# Side-chain swaps in a nanobody against FMN dependent NADH:quinone oxidoreductase

The target is FMN dependent NADH:quinone oxidoreductase from Alphaproteobacteria.

Target sequence: MSTLLHISASSRTANSRSRRLGQRASERICAAHPALKLCRRDLTQPFLPHPDEAFVEASLRPALNRTADDRAALALSESLIAELEVSDLLVIDFPMYNFAVPSSLKAWLDLVLRPNRTFRVTAKGKIGALADRPAICIMAAGGRFDGPQAQPDFATPYLRHALQTIGIGSSQFFIFDRAGRAQHQETDRDFDRWIGGLLRTIRPGHAPLRQSLPSSEPH

Starting nanobody, numbered sequentially along the chain: QWQLVESGGGLVQAGGSLRLSCTASGFTSPLFLRGWYRQTAGNEREWVAFILSSGELIYADSVKGRFTISRDNAKNTVYLQMNSLKPEDTAVYYCAARDAFLWNGEATESYWGQGTPVTVSS

In silico complex, binder last:
Amino acid sequence: MSTLLHISASSRTANSRSRRLGQRASERICAAHPALKLCRRDLTQPFLPHPDEAFVEASLRPALNRTADDRAALALSESLIAELEVSDLLVIDFPMYNFAVPSSLKAWLDLVLRPNRTFRVTAKGKIGALADRPAICIMAAGGRFDGPQAQPDFATPYLRHALQTIGIGSSQFFIFDRAGRAQHQETDRDFDRWIGGLLRTIRPGHAPLRQSLPSSEPH
Amino acid sequence: QWQLVESGGGLVQAGGSLRLSCTASGFTSPLFLRGWYRQTAGNEREWVAFILSSGELIYADSVKGRFTISRDNAKNTVYLQMNSLKPEDTAVYYCAARDAFLWNGEATESYWGQGTPVTVSS
């Protein structure tokens, strides 16, 4: 593994539980894998634009037919996709806003889920173009998901599906709410147990051991 | 020009103690994820102890209860107090740090000291 991409989406910067646990995750991963480069993307600094007409038209036009204006309309999307393409591991921290992913994360997804760039459409459905990689997703919610005041979770299944659409099927979710638990200490203990388990399955942060394996991959 | 300067390594008998120091200078931004790795011959570097950006201290299971990481921010120095040393603690110990966050999509890497050898004789 060579690069960890850490994406943060909370509109709160100083008092965000999702940002705090995302930071904790990326620092523990980087400590365990010293060869990993760390790339961070804060989706609120600055906020990403929503797709406009120029973007949508450029993204749907076949690549060979794109004008210079089309390439300019796609430039930010291409830079975000390039961050994904060079990453070997993802950390995505976000709050659930209004039962779903926050608008900042949705904007990022709209810019990186691109037909014929990060997935292609076939008669059998969409096929992702990116190699699979571990995706560690951390969601903070304000309410419970069980019991008499339960709220629906539309964020987790949506994000899992969106990542899988581009080829990232190895997503793992840590979800916490603010009710029913002792404050930070209990959540931190549960999180540390969870991330510790995941770290045991993540390989050291260097390329596959080519000297110890027969070469079978094309370059 | 930045430097991470390690000191305090040496030869010690099993059950003994050593204190490692790592002083940072010449960095233009704050450092985070400061800590220690060690490497034995023929193996990859393994993490030993770290100070997270929150100030929380983390330790590898093999050193918990025996090693203590601490810092002196005024001197920009991180320490590793190693007690109850065992022959299996024999390694080259490396100090490490990272830059403050760059939230612009640019990747950052670890900074490393040159290493200080520690030998624990039985």

All structures and outcomes here are a model's predictions about the interface, unconfirmed by experiment.

## F101W

The first swap enlarges Phe101, in the binder's CDR3 loop, which rests against target Arg40. With F101W in place, predicted affinity holds steady, and the starting design remains the baseline.

Trp101 only grazes Arg40. The backbone hydrogen bond to that arginine passes from binder Gly105 to Asn104, which also picks up target Arg41 and Asp42, so gains and losses may cancel.

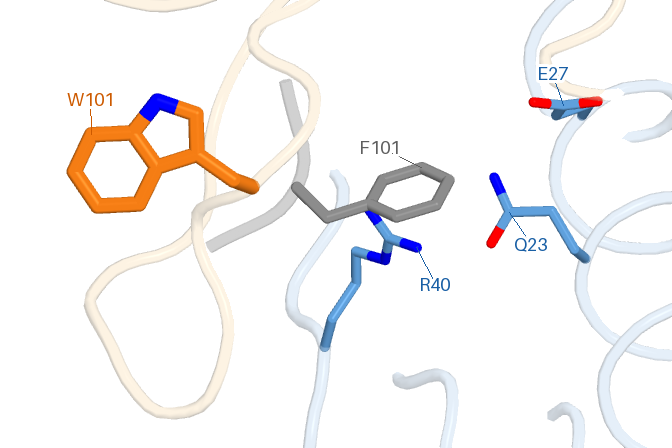
F101W near target Gln23, Glu27 and Arg40, with the old side chain gray, the new one orange and target residues blue. The close-ups each come from a single predicted structure, whose polar contacts are dashed; the description keeps to bonds found in a majority of the models.

## G105N

G105N adds a side chain to CDR3 Gly105, whose backbone hydrogen-bonds to that of target Arg40. Benchmarked against the baseline, the variant ranks far lower for predicted binding and is dropped.

The model finds no reliable placement for it. Glycine allows tight fits and unusual backbone angles, either of which this loop may need.

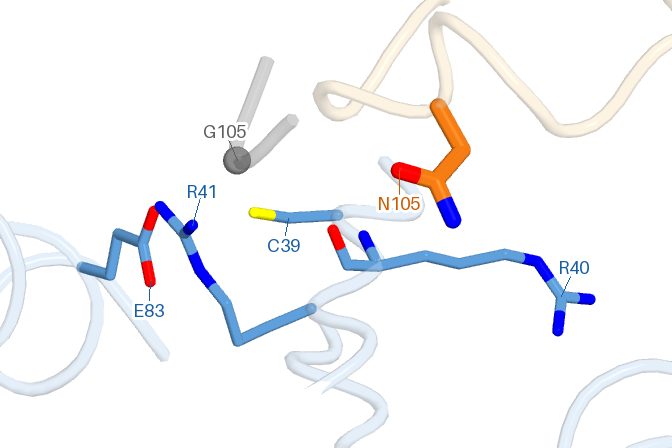
G105N overlaid on the baseline pose, near target Cys39, Arg40, Arg41 and Glu83.

## F50D

Phe50 in CDR2 lies against Ala31 on a target helix, and F50D trades its ring for a carboxylate. The swap is instructive because it severely impairs predicted binding. Phe50 stays.

The modelled complex is uncertain, but burying a charge against alanine's methyl group would probably be costly.

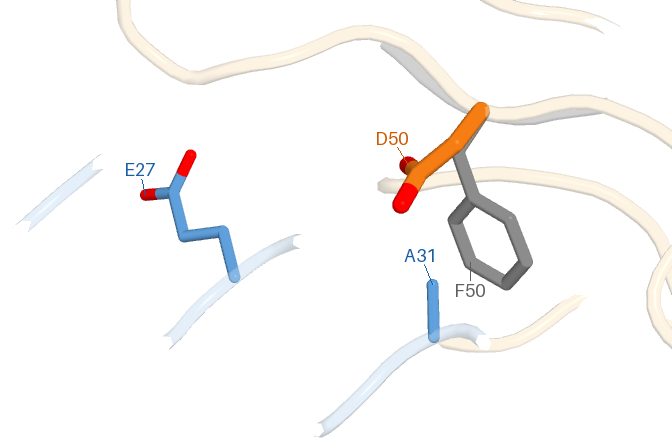
F50D overlaid on the baseline pose, beside target Glu27 and Ala31.

## S110D

S110D places an acid at CDR3 Ser110, which only brushes target Pro34. The result is likely a far poorer binder than the baseline, so serine is kept.

No dependable pose emerges, and the faint original contact does not explain so large a loss.

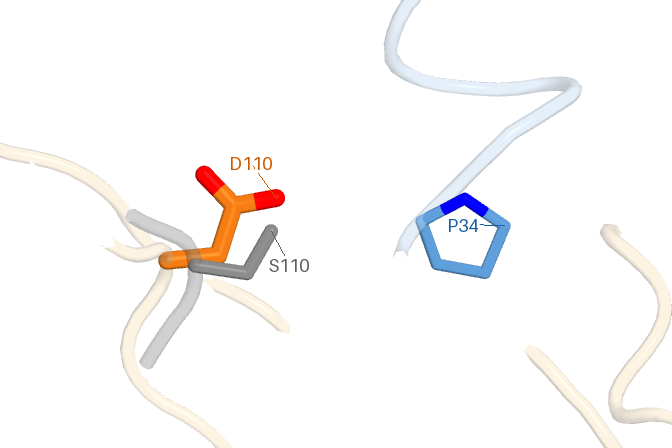
S110D overlaid on the baseline pose, beside target Pro34.

## G105W

G105W puts the largest side chain on binder Gly105, the backbone partner of target Arg40. In the model, this seems highly unfavorable to binding, and the baseline stands.

As with asparagine, the binder cannot be placed with confidence. Two such different replacements faring alike suggests that losing glycine is itself the problem.

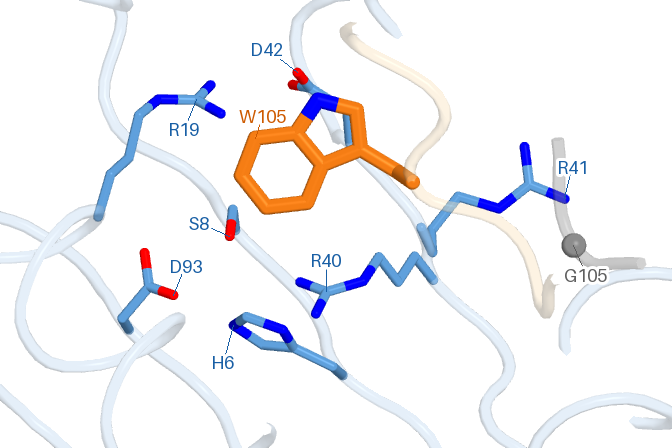
G105W overlaid on the baseline pose, with target residues including Ser8, Arg40, Arg41 and Asp42.

## E106D

E106D shortens CDR3 Glu106, which lightly contacts target Leu38 and Cys39. With this modification, predicted affinity falls sharply, so Glu106 remains.

There is no trustworthy pose to inspect. Since the charge is unchanged, reach or backbone preference may matter, though the contacts do not settle it.

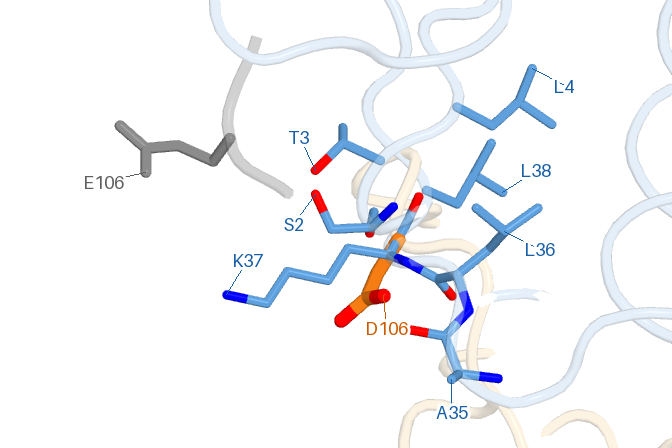
E106D overlaid on the baseline pose, with target residues including Leu36, Lys37 and Leu38.

## S54D

S54D introduces an acid at CDR2 Ser54, which has no consistent target contact. Compared with the baseline, the variant ranks higher for predicted binding and becomes the new baseline.

Asp54 forms a salt bridge with target Arg24, a plausible source of the gain. CDR3 contacts also shift: Asn104 meets target Arg41 and hydrogen-bonds to the backbones of Asp42 and Gln45, while binder Gly105 and Thr108 each lose a hydrogen bond, to target Arg40 and Leu38 respectively.

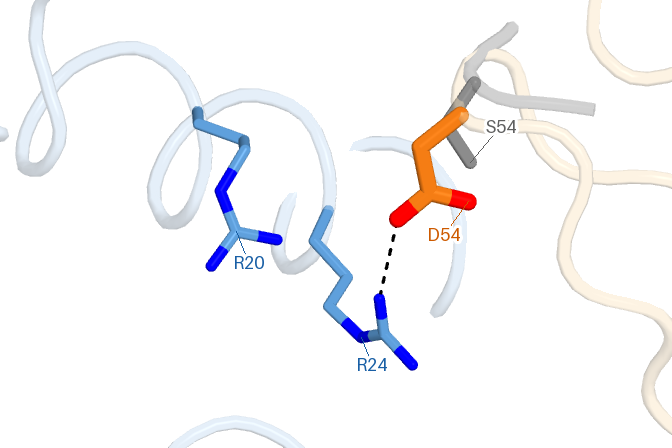
S54D with target Arg20 and Arg24.

## R98L

Arg98 in CDR3 leans on target Cys30 and hydrogen-bonds to the backbone of Leu36. R98L, which makes it nonpolar, deserves attention because it greatly weakens predicted binding. It is not carried forward.

The variant's pose is unresolved. Leucine is shorter and its side chain cannot donate a hydrogen bond, so an anchor is probably lost.

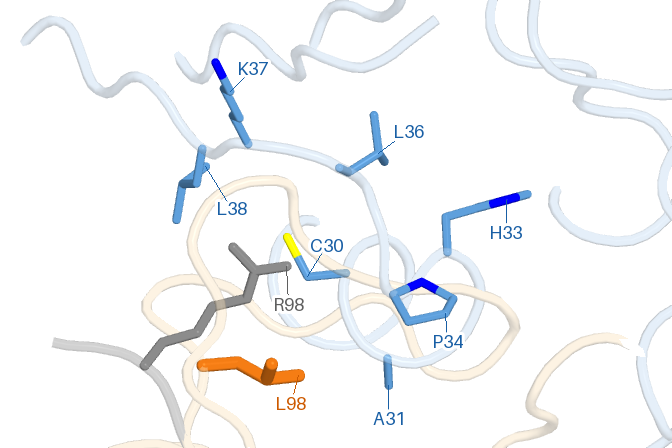
R98L overlaid on the baseline pose, with target residues including Cys30, Pro34 and Leu36.

## L33N and N104Q

L33N alters CDR1 Leu33, which sits against target Glu27 and Cys30. N104Q lengthens binder Asn104, the partner of target Arg41, Asp42 and Gln45. Together they give what is expected to be a much poorer binder, and neither is kept.

The model offers no convincing complex. Lost nonpolar contact or misplaced hydrogen bonds could be responsible, but the swaps cannot be judged separately.

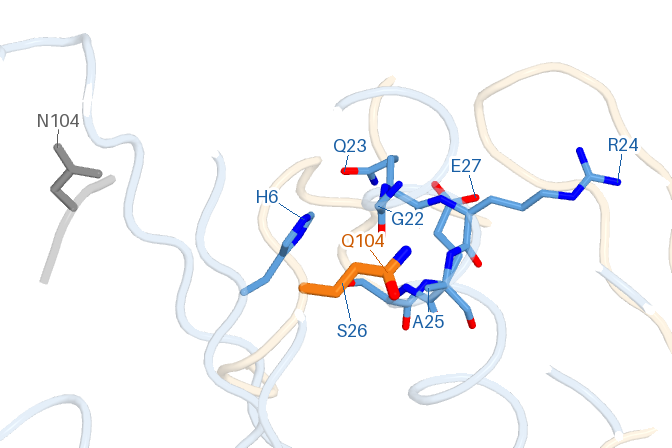
N104Q overlaid on the baseline pose, with target residues including Gln23, Arg24 and Glu27.

## L33K

L33K changes binder Leu33 alone, bringing a positive charge to its contact with target Glu27 and Cys30. Placed in the baseline, it appears strongly unfavorable to predicted binding, so leucine stays.

The pose is again unreliable. Lysine could in principle pair with Glu27, but this position seems to need a nonpolar fit more than an opposite charge.

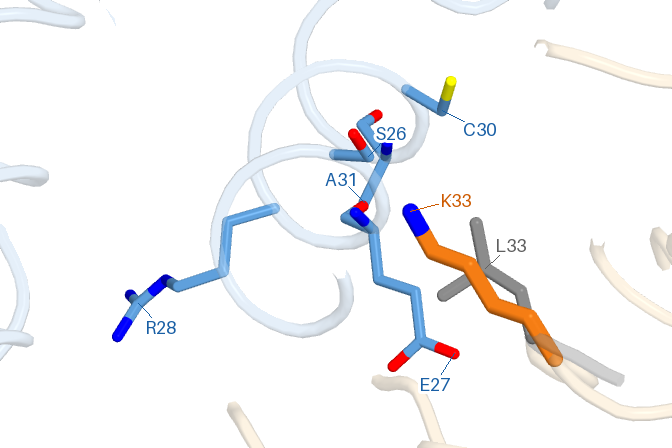
L33K overlaid on the baseline pose, with target residues including Glu27, Cys30 and Ala31.

## E56L

E56L removes the charge from CDR2 Glu56, which forms a salt bridge with target Arg24 but also lies near the acidic Asp192. Through this swap, predicted affinity rises greatly, and E56L joins S54D in the baseline.

Leu56 now lies against Arg24. It likely relieves repulsion from Asp192 and covers the arginine's hydrocarbon stem, while binder Asp54 still supplies a counter-charge. A salt bridge has to be weighed together with the charges around it.

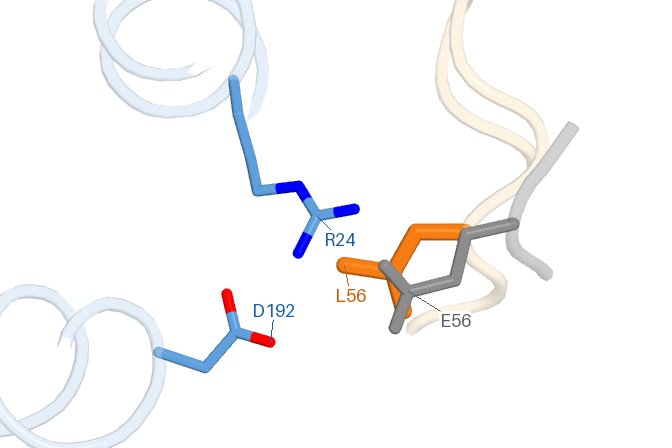
E56L with target Arg24 and Asp192.

## L52K and E106W

L52K charges CDR2 Leu52, which contacts target Glu27, and E106W adds bulk at CDR3 Glu106, which skims target Leu38. Set against the baseline, the pair ranks far lower for predicted binding and is discarded.

No firm placement results. The earlier E106D variant suggests that position 106 is sensitive, but either swap could cause this loss.

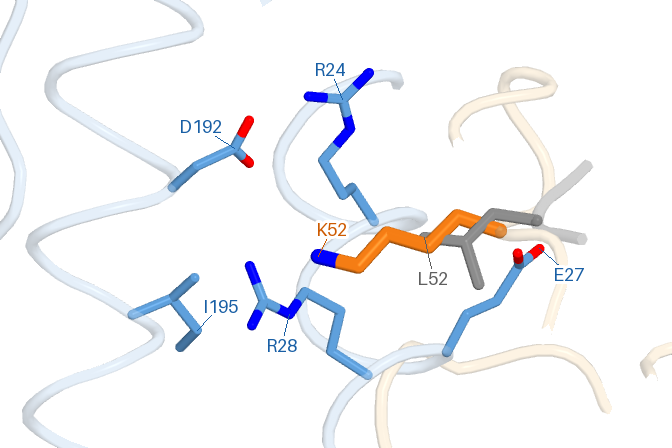
L52K overlaid on the baseline pose, with target residues including Arg24, Glu27 and Arg28.

## G105Q

G105Q returns to binder Gly105, which in this baseline only grazes target Cys39 and Arg40. The swap is informative because it badly impairs modelled binding, and glycine is retained.

Gln105 makes the same faint contacts, while binder Leu33 loses a contact with target Ala31. These small changes hardly explain the drop, but all three replacements fit the idea that the loop's shape depends on glycine.

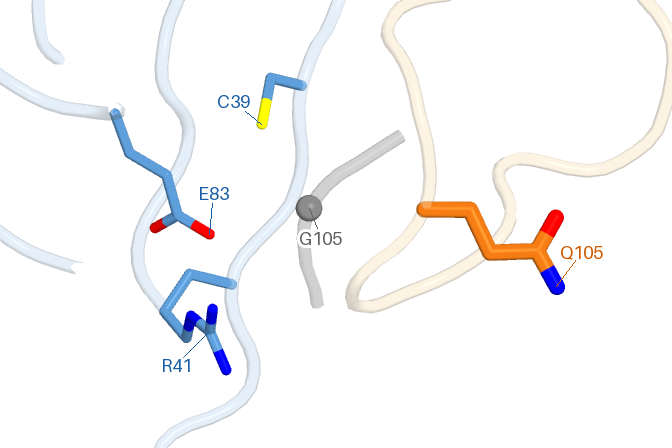
G105Q with target Cys39, Arg41 and Glu83.

## F50W and S53K

In CDR2, F50W enlarges the ring over target Ala31, and S53K replaces a serine that hydrogen-bonds to target Glu27 through both side chain and backbone. The prediction is a far poorer binder, leaving the baseline unchanged.

The binding geometry is uncertain. Tryptophan may crowd the helix, or lysine may fail to replace the hydroxyl's short hydrogen bond; neither effect is isolated.

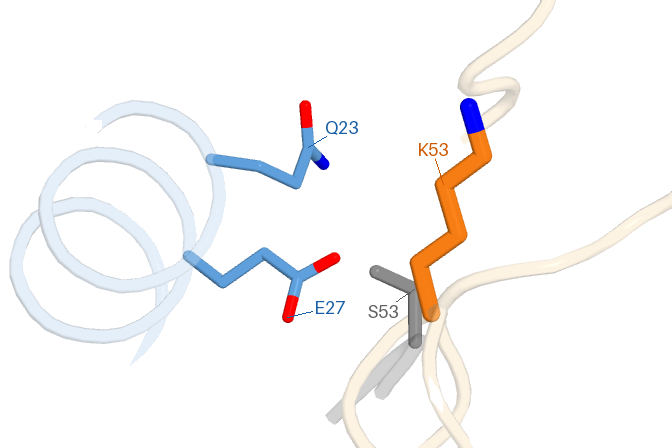
S53K with target Gln23 and Glu27.

## W103F and T108R

In CDR3, W103F shrinks Trp103, which contacts target Ser8, Arg40, Arg41 and Asp42. T108R replaces Thr108, whose backbone pairs with that of target Leu38. The combination seems favorable to predicted binding and becomes the baseline.

Phe103 merely brushes Arg40, and Arg108 keeps the backbone bond. Binder Leu52 and Ile58 gain contact with target Arg28, as does binder Leu102 with target Leu38. Meanwhile, binder Leu33 loses touch with target Ala31, binder Asn104 loses a backbone bond to target Arg40, and binder Glu109 loses its salt bridge to target Lys37. The binder may be settling into a better overall fit, though neither swap can take the credit alone.

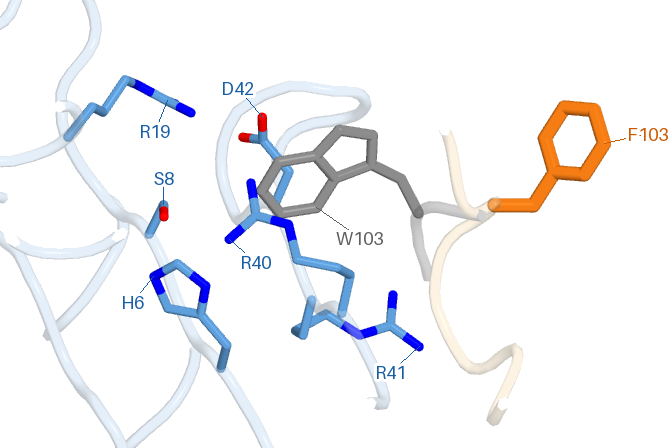
W103F with target residues including Ser8, Arg40, Arg41 and Asp42.

## L102V

L102V trims CDR3 Leu102, which nestles against target Leu38 and Arg40. With this swap, predicted affinity stays about level, so the baseline keeps leucine.

Val102 retains only a glancing contact with Arg40, but binder Glu109 regains its salt bridge to target Lys37, perhaps compensating.

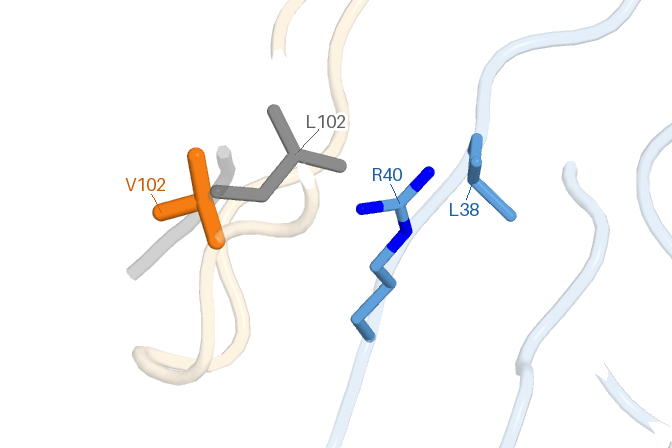
L102V with target Leu38 and Arg40.

## S54D, E56L, W103F and T108R together

The best design carries these four swaps. It ranks far above the start for predicted binding, and its interface is modelled with confidence.

Final sequence: QWQLVESGGGLVQAGGSLRLSCTASGFTSPLFLRGWYRQTAGNEREWVAFILSDGLLIYADSVKGRFTISRDNAKNTVYLQMNSLKPEDTAVYYCAARDAFLFNGEARESYWGQGTPVTVSS

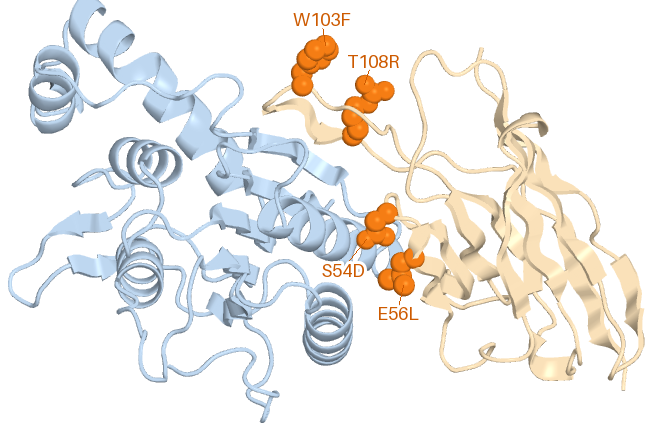
The final complex, with the target pale blue, the binder pale orange and the side chains that differ from the start as orange spheres.

## What this target wants from a binder

At target Arg24, the predictions favor an acid at binder position 54 and a nonpolar side chain at 56, where an acid would sit close to target Asp192.

From target Glu27 to Pro34, they favor a largely nonpolar and aromatic binder surface: Phe32, Leu33, Phe50, Leu52 and Ile58, with framework Tyr37, Trp47 and Trp112. Binder Ser53 adds hydrogen bonds to target Glu27, while Tyr37 and Arg98 bond to the target's backbone. Several of these positions are never varied, so their roles rest on modelled contacts alone.

Along the target strand from Lys37 to Asp42, the favored CDR3 hydrogen-bonds to the backbone through positions 104, 105 and 108, and combines Phe103 with Arg108. Position 101 accepts phenylalanine or tryptophan, and 102 accepts leucine or valine.

The predictions argue against replacing binder Gly105, putting lysine at 33 or aspartate at 50, or exchanging Arg98 for leucine. They also disfavor aspartate at 106 and 110, so a residue with little target contact is not necessarily free to change.